# Designing a nanobody against Protein yippee-like

The target is the eukaryotic Protein yippee-like: MGRLFVETLSGPKIFKCKCCKVDFASHDDIVSKDFQGRFGRAYLFRNVVNVSLGPIEERELISGLHTVNDIYCSSCQQILGWRYEKAYEPSQKYKEGMYILEKERMLKEGW

The starting nanobody, numbered sequentially like the target, is: QVQLQESGGGLVQAGGSLRLSCAASGRTFSIKAMGWFRQAPGKEREFVAAIISSNDKTKYVDSVKGRFTISRDNSKNTVYLEMNSLKPEDTAVYYCGAGLGTEGDIRSAGEYNYWGQGTQVTVSS

Co-folded model of the target and the binder:
């Protein structure tokens, strides 16, 4: 299983799983804090670790049509947010391959 | 906070028409989408129609396309659902929802942050 191969991030500001404390992302990888997810505020990250991808789904977002994967903690399986697979609006294509992590699902340890 | 108040429900014969209204008050500038959902007894709340605040783009569930129209007034604080050619299967409590997120799936009830109390629509045969 993916949780047996937990990656550890280096640096002063690491977001971690609120439930099991595996690392998810560096603060330095935040692209935007101006997102809203299913459970409240969410951050857009260019890269995350220790997540599993769900199936690709089409979603009619307020920002336009996208295909996304829900993402889950690879250790504890908590739903975290989603990954943008494809954006059909040209202005939204910068999000492709990027991840939404919901703030409510994350923990700041040591900062 | 946003408060939503539905009105316009009632009893109507099949083939008839109703117009539902949803008045928004409070911090309405934060609303990104308004939607209508409906819930029949013993069923989950289902998507009916939505309108996006920034560009007035609309979406409908297939079963109401051509019969229902969602619109906004000039103040953009009131959203309407014009329901024509009503069928008994349209019978439900209709709820107005307001969504604040740019990434909410407008067809998903879970992406709407505020709800009205609901208005009953009953279509008799």
């Amino acid at each position: 299983m993916g949780r047996l191969f937990v990656e550890t991030l280096s640096g002063p500001k690491i977001f971690k799983c609120k439930c099991c404390k595996v690392d998810f992302a560096s603060h330095d990888d935040i692209v935007s804090k101006d997102f809203q997810g299913r459970f409240g505020r969410a951050y857009l990250f260019r890269n995350v670790v220790n997540v599993s991808l769900g199936p690709i789904e089409e979603r009619e977002l307020i920002s336009g049509l996208h295909t996304v994967n829900d993402i889950y903690c690879s250790s504890c399986q908590q739903i975290l947010g989603w990954r943008y697979e494809k954006a059909y609006e040209p202005s939204q294509k910068y999000k492709e391959g990027m991840y939404i992590l919901e703030k409510e699902r994350m923990l700041k340890e040591g900062w | 906070q946003v408060q939503l108040q539905e009105s316009g429900g009632g009893l109507v014969q099949a083939g008839g028409s109703l117009r539902l209204s949803c008045a928004a008050s409070g911090r309405t500038f934060s609303i990104k989408a308004m939607g209508w959902f409906r819930q029949a007894p013993g069923k989950e709340r289902e998507f009916v129609a939505a309108i996006i605040s920034s560009n007035d783009k609309t979406k409908y569930v297939d079963s109401v396309k051509g019969r229902f129209t969602i619109s906004r007034d000039n103040s953009k604080n009131t959203v309407y659902l014009e329901m024509n050619s009503l069928k008994p299967e349209d019978t439900a409590v209709y709820y107005c929802g307001a969504g604040l997120g740019t990434e909410g799936d407008i067809r998903s009830a879970g992406e709407y942050n505020y709800w009205g109390q609901g208005t009953q629509v009953t279509v008799s045969s």

All structures and outcomes here come from computational prediction, and real binding may differ.

## The CDR3 loop

The first mutant, E103V/R107H in the nanobody's CDR3, scores below the starting design. It replaces an acid with a hydrophobic residue and a base with a mostly neutral one. Neither design docks convincingly, so contacts offer no explanation.

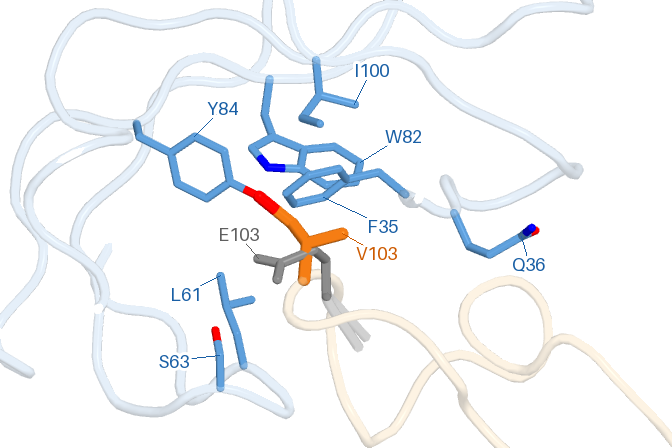
E103V is shown near target F35, S63 and Y84, with the old side chain gray, the new one orange and target residues blue. The close-ups each come from a single predicted structure, whose polar contacts are dashed; a bond that most other predictions lack is treated as absent in the text.

D105R is predicted to improve binding greatly, and becomes the best design so far. The nanobody now takes up a well-defined position, with its R105 lying against target R59. Arginines can stack through their flat guanidinium groups, which may help here. However, R105 also brings positive charge close to target R38 and R59, so the contacts do not readily explain so large a gain.

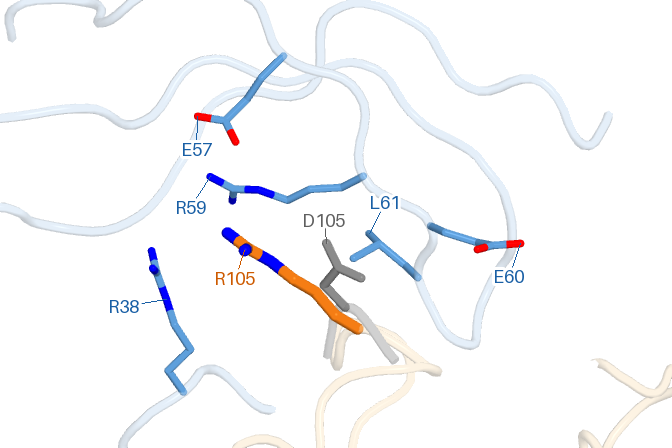
D105R is shown with target R38, R59 and E60.

Adding G101H is computed to be favorable, and the change is kept. The glycine only grazes target Q36 and I62, whereas the histidine rests against Q36, and the nanobody's R107 gains packing against target E60. The polar ring probably supplies contact surface that suits a glutamine neighbor.

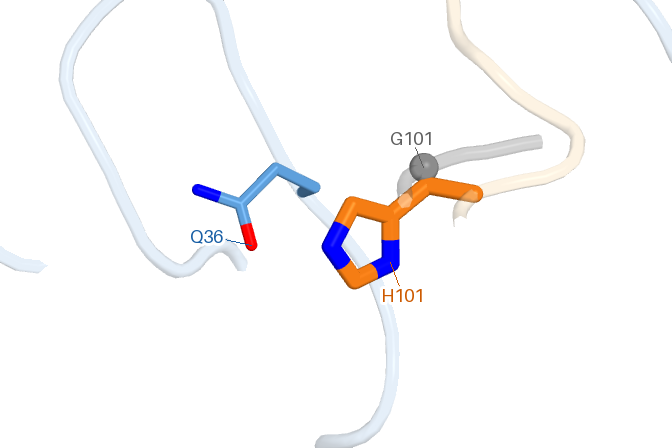
G101H is shown beside target Q36.

## The middle of CDR3

E103Y scores far below the best design so far. The glutamate lies against target F35, hydrogen-bonds to target S63 and Y84, and forms a salt bridge with target K95. With tyrosine, the model finds no reliable binding position. A bulky, neutral ring seems a poor substitute for a carboxylate among these hydrogen-bond donors.

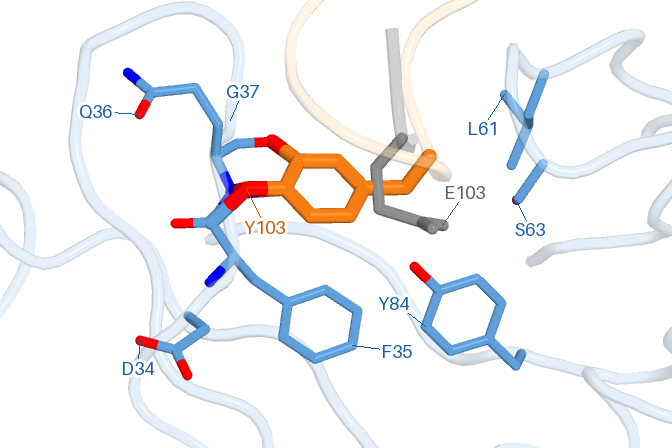
E103Y is shown with target F35, S63 and Y84.

R105S/R107K is predicted to impair binding severely. The serine loses the arginine's packing on target R59 and only brushes target E60 and L61. The lysine preserves the salt bridge to E60 but no longer packs against it. Both changes give up contact surface, a plausible cause, though their shares of the loss cannot be separated.

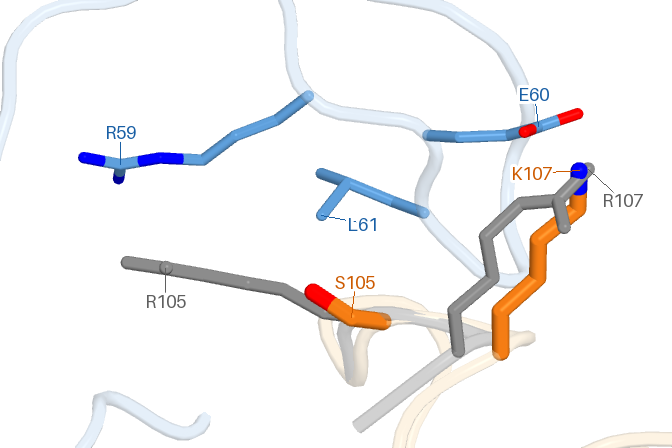
R105S/R107K is shown with target R59, E60 and L61.

The mutant T102S/E103Y is computed to be highly unfavorable. In the best design so far, T102 sits against target S63 and makes backbone hydrogen bonds with target I62 and S63, next to the polar contacts of E103. The mutant has no dependable docked structure. Since E103Y alone has that effect, little can be learned about the serine.

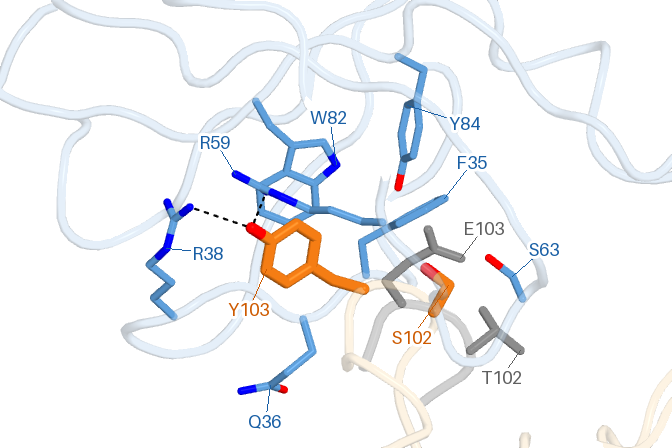
T102S/E103Y is shown with target F35, S63 and Y84.

E103Y/G104A is predicted to be very damaging. A104 retains the glycine's backbone hydrogen bond to target I62, and the nanobody's R105 gains contact with target L61. The tyrosine lies along target D34, F35 and Q36, hydrogen-bonding to the Q36 backbone. These new contacts apparently cannot replace the glutamate's links to target S63, Y84 and K95.

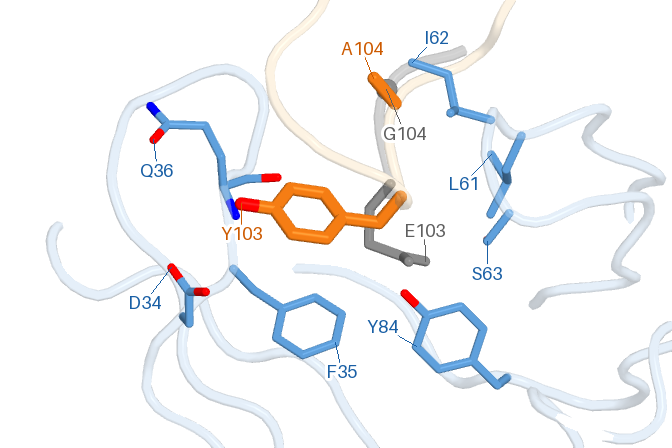
E103Y/G104A is shown with target D34, F35, Q36 and I62.

## CDR2 and its neighbor CDR3

I52L/K57V, in CDR2, scores below the best design so far. The leucine packs against target I62, which the isoleucine only skims, but the valine loses the lysine's salt bridge to target E89 and makes no lasting contact. The missing charge pair is the likelier cause, although neither change is tested alone.

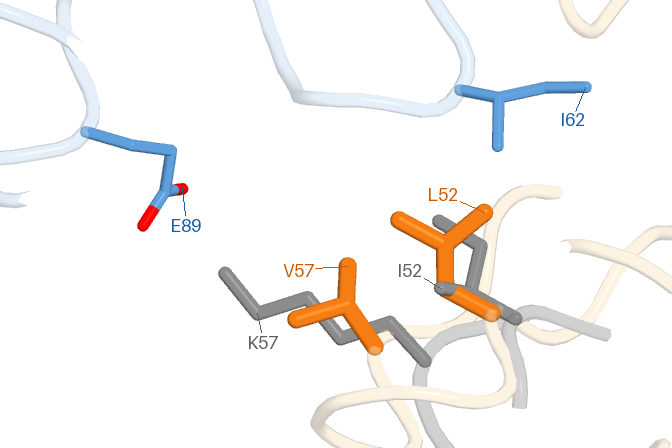
I52L/K57V is shown with target I62 and E89.

Back in CDR3, G104A/S108R is predicted to be advantageous, and both changes join R105 and H101 in the best design so far. Position 104 keeps its backbone hydrogen bond to target I62, and neither serine nor arginine at 108 touches the target consistently. The contacts therefore leave the gain unexplained. Alanine might stiffen the loop, but either change could be responsible.

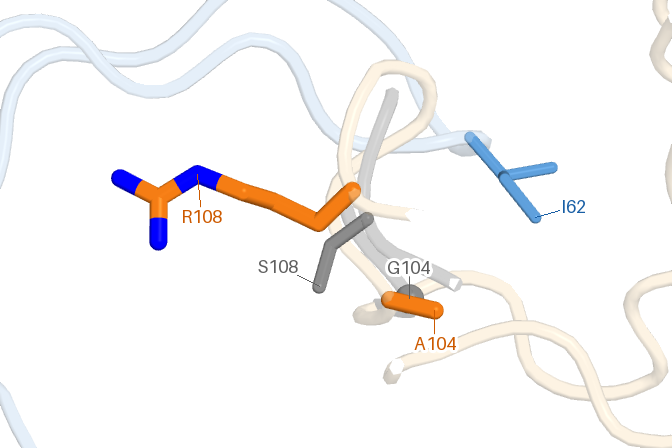
G104A/S108R is shown with target I62.

On this new background, E103Y is computed to be strongly unfavorable. The tyrosine settles against target Q36, G37, R38 and W82, giving up the glutamate's contacts with target F35, S63, Y84 and K95. The ring finds other surface to cover, but apparently fits poorly where the carboxylate sits.

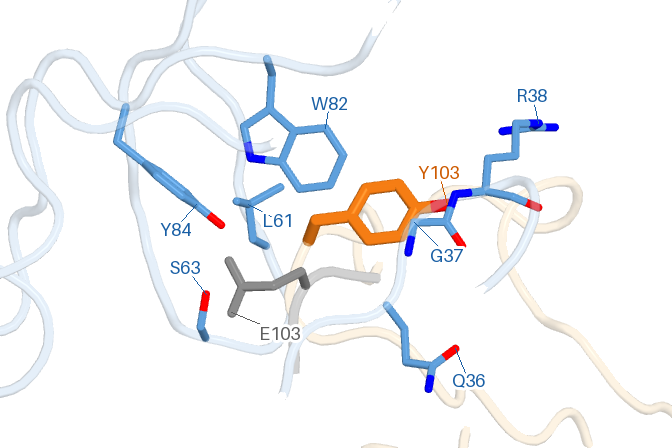
E103Y is shown with target Q36, G37, R38 and W82.

## Around target I62

G99L, at the base of CDR3, scores far below the best design so far. The leucine packs against target I62, which the glycine hardly reaches, but the nanobody's I106 loses its packing on target E60. Added bulk here may push the loop out of shape, costing more than the hydrophobic contact returns.

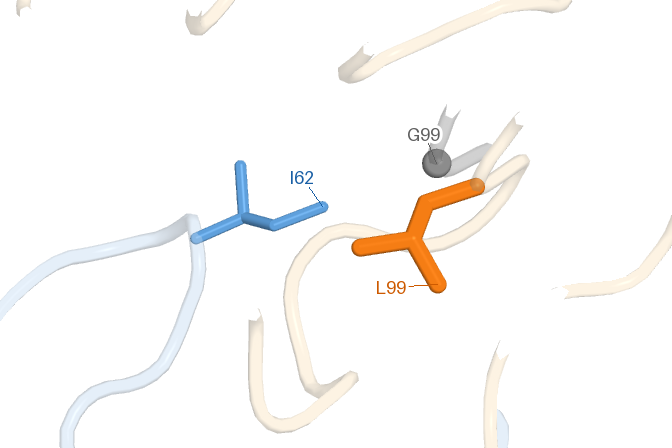
G99L is shown beside target I62.

T102S/E103Y, now in the presence of A104 and R108, is predicted to impair binding greatly. As before, the model cannot place the nanobody with confidence, so neither the backbone pairing of T102 with target I62 and S63 nor the polar network of E103 is reliably reproduced. The tyrosine alone could account for the drop.

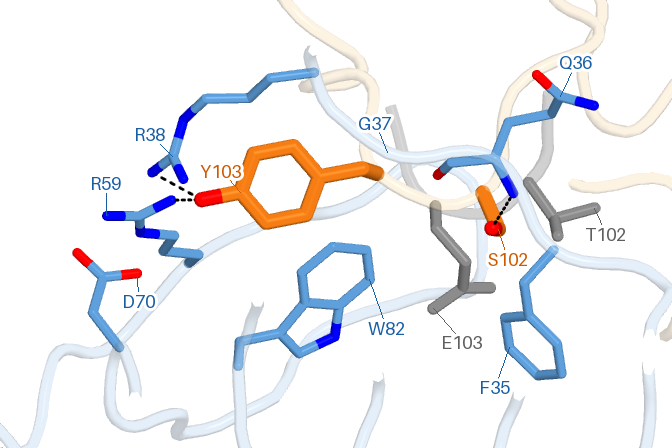
T102S/E103Y is shown with target F35, Q36, R38 and W82.

A33Q, in CDR1, is computed to be unfavorable. Both side chains touch target I62, and the mutant even adds packing of the nanobody's K32 on I62 and of its I106 on target L61. The contacts do not explain the loss, though a larger, polar side chain may suit the hydrophobic I62 less well than a methyl group does.

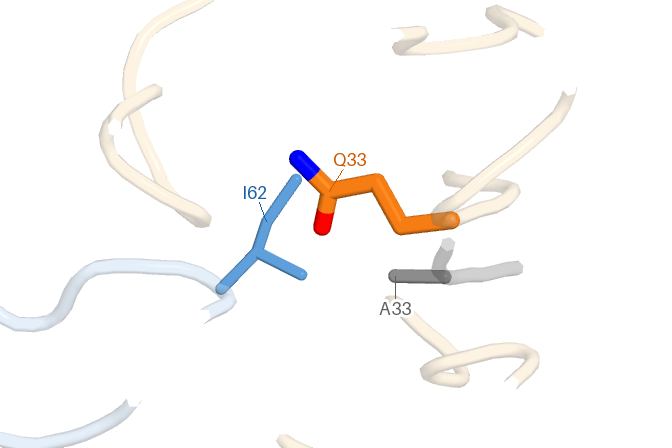
A33Q is shown beside target I62.

G99N is predicted to be damaging, though less so than G99L. Like leucine, asparagine presses against target I62, where glycine makes only glancing contact. With both a polar and a hydrophobic replacement scoring lower, the position probably needs glycine's small size or backbone flexibility.

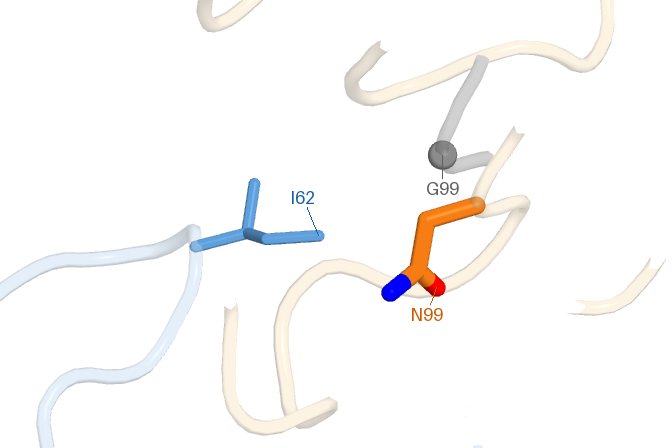
G99N is shown beside target I62.

## CDR3 along target E60 to S63

I106M is predicted to be tolerated, scoring about level with the best design so far, and is not adopted. The backbone hydrogen bond to target E60 persists, while the isoleucine's packing on target E60 and I62 disappears. That particular packing thus seems dispensable, at least when the replacement is also hydrophobic.

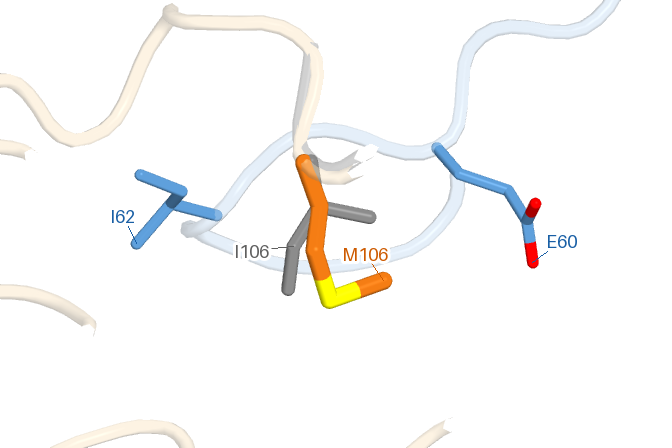
I106M is shown with target E60 and I62.

T102Y is computed to be roughly neutral, and the threonine stays. Tyrosine preserves the backbone hydrogen bonds with target I62 and S63 and packs against both residues, while the nanobody's A104 gains contact with I62. Meanwhile, its E103 loses the bonds to target S63, Y84 and K95, instead packing on target Q36 and hydrogen-bonding to that residue's backbone. Gains and losses may cancel, which suggests that the glutamate's usual network is not indispensable in every setting.

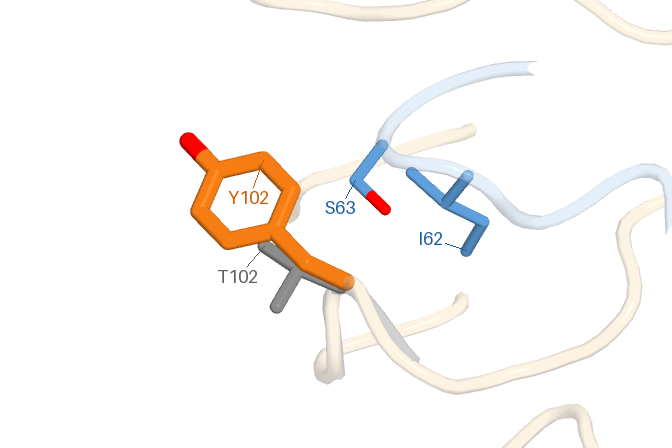
T102Y is shown with target I62 and S63.

I106N scores below the best design so far. Asparagine keeps both the backbone hydrogen bond to target E60 and the packing on target E60 and I62, so no lost contact accounts for the result. Given that methionine is tolerated, the likely difference is polarity: an amide beside I62 may give up water without finding a hydrogen-bonding partner.

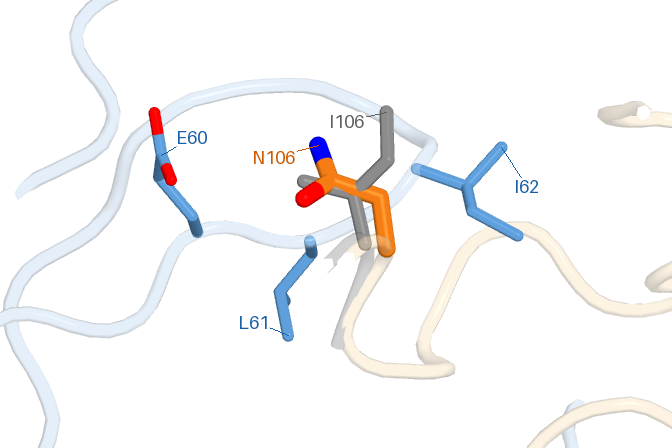
I106N is shown with target E60, L61 and I62.

## The final interface

The best design overall carries G101H, G104A, D105R and S108R. It scores far above the starting design, and its interface is predicted with confidence.

Its sequence is: QVQLQESGGGLVQAGGSLRLSCAASGRTFSIKAMGWFRQAPGKEREFVAAIISSNDKTKYVDSVKGRFTISRDNSKNTVYLEMNSLKPEDTAVYYCGAGLHTEARIRRAGEYNYWGQGTQVTVSS

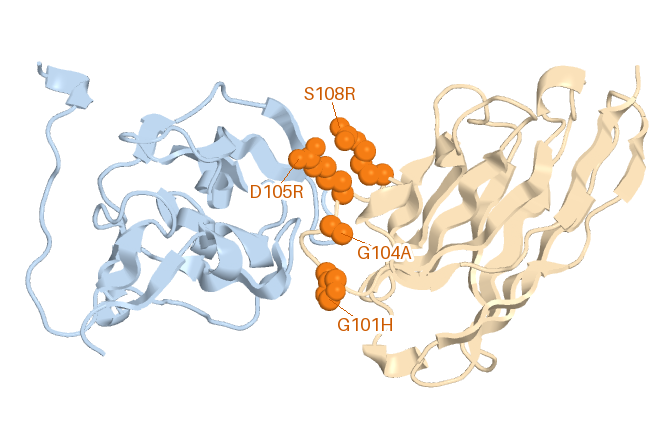
The final complex is shown with the target pale blue, the nanobody pale orange and the side chains that differ from the start as orange spheres.

The predictions favor a CDR3 that pairs its backbone with the target's E60 to S63 stretch through nanobody positions 102, 104 and 106. Position 102 accepts threonine or tyrosine, while 106 prefers a hydrophobic side chain such as isoleucine or methionine. Target I62 is the hydrophobic center, touched by the nanobody's A33, I52 and I106.

Around this center, the model favors histidine at 101 against target Q36, glutamate at 103 facing target S63, Y84 and K95, and arginine at 105 against target R59 despite the like charge. The nanobody's R107 and K57 form salt bridges with target E60 and E89 and appear worth keeping, although each is changed only alongside another residue. A104 and R108 are supported only as a pair.

The predictions argue against tyrosine at 103, aspartate at 105, asparagine at 106 and added bulk at 33 or 99. Extra contact with target I62 is not in itself a predicted gain: the nanobody does better with alanine at 33 and glycine at 99 than with the larger side chains tried there.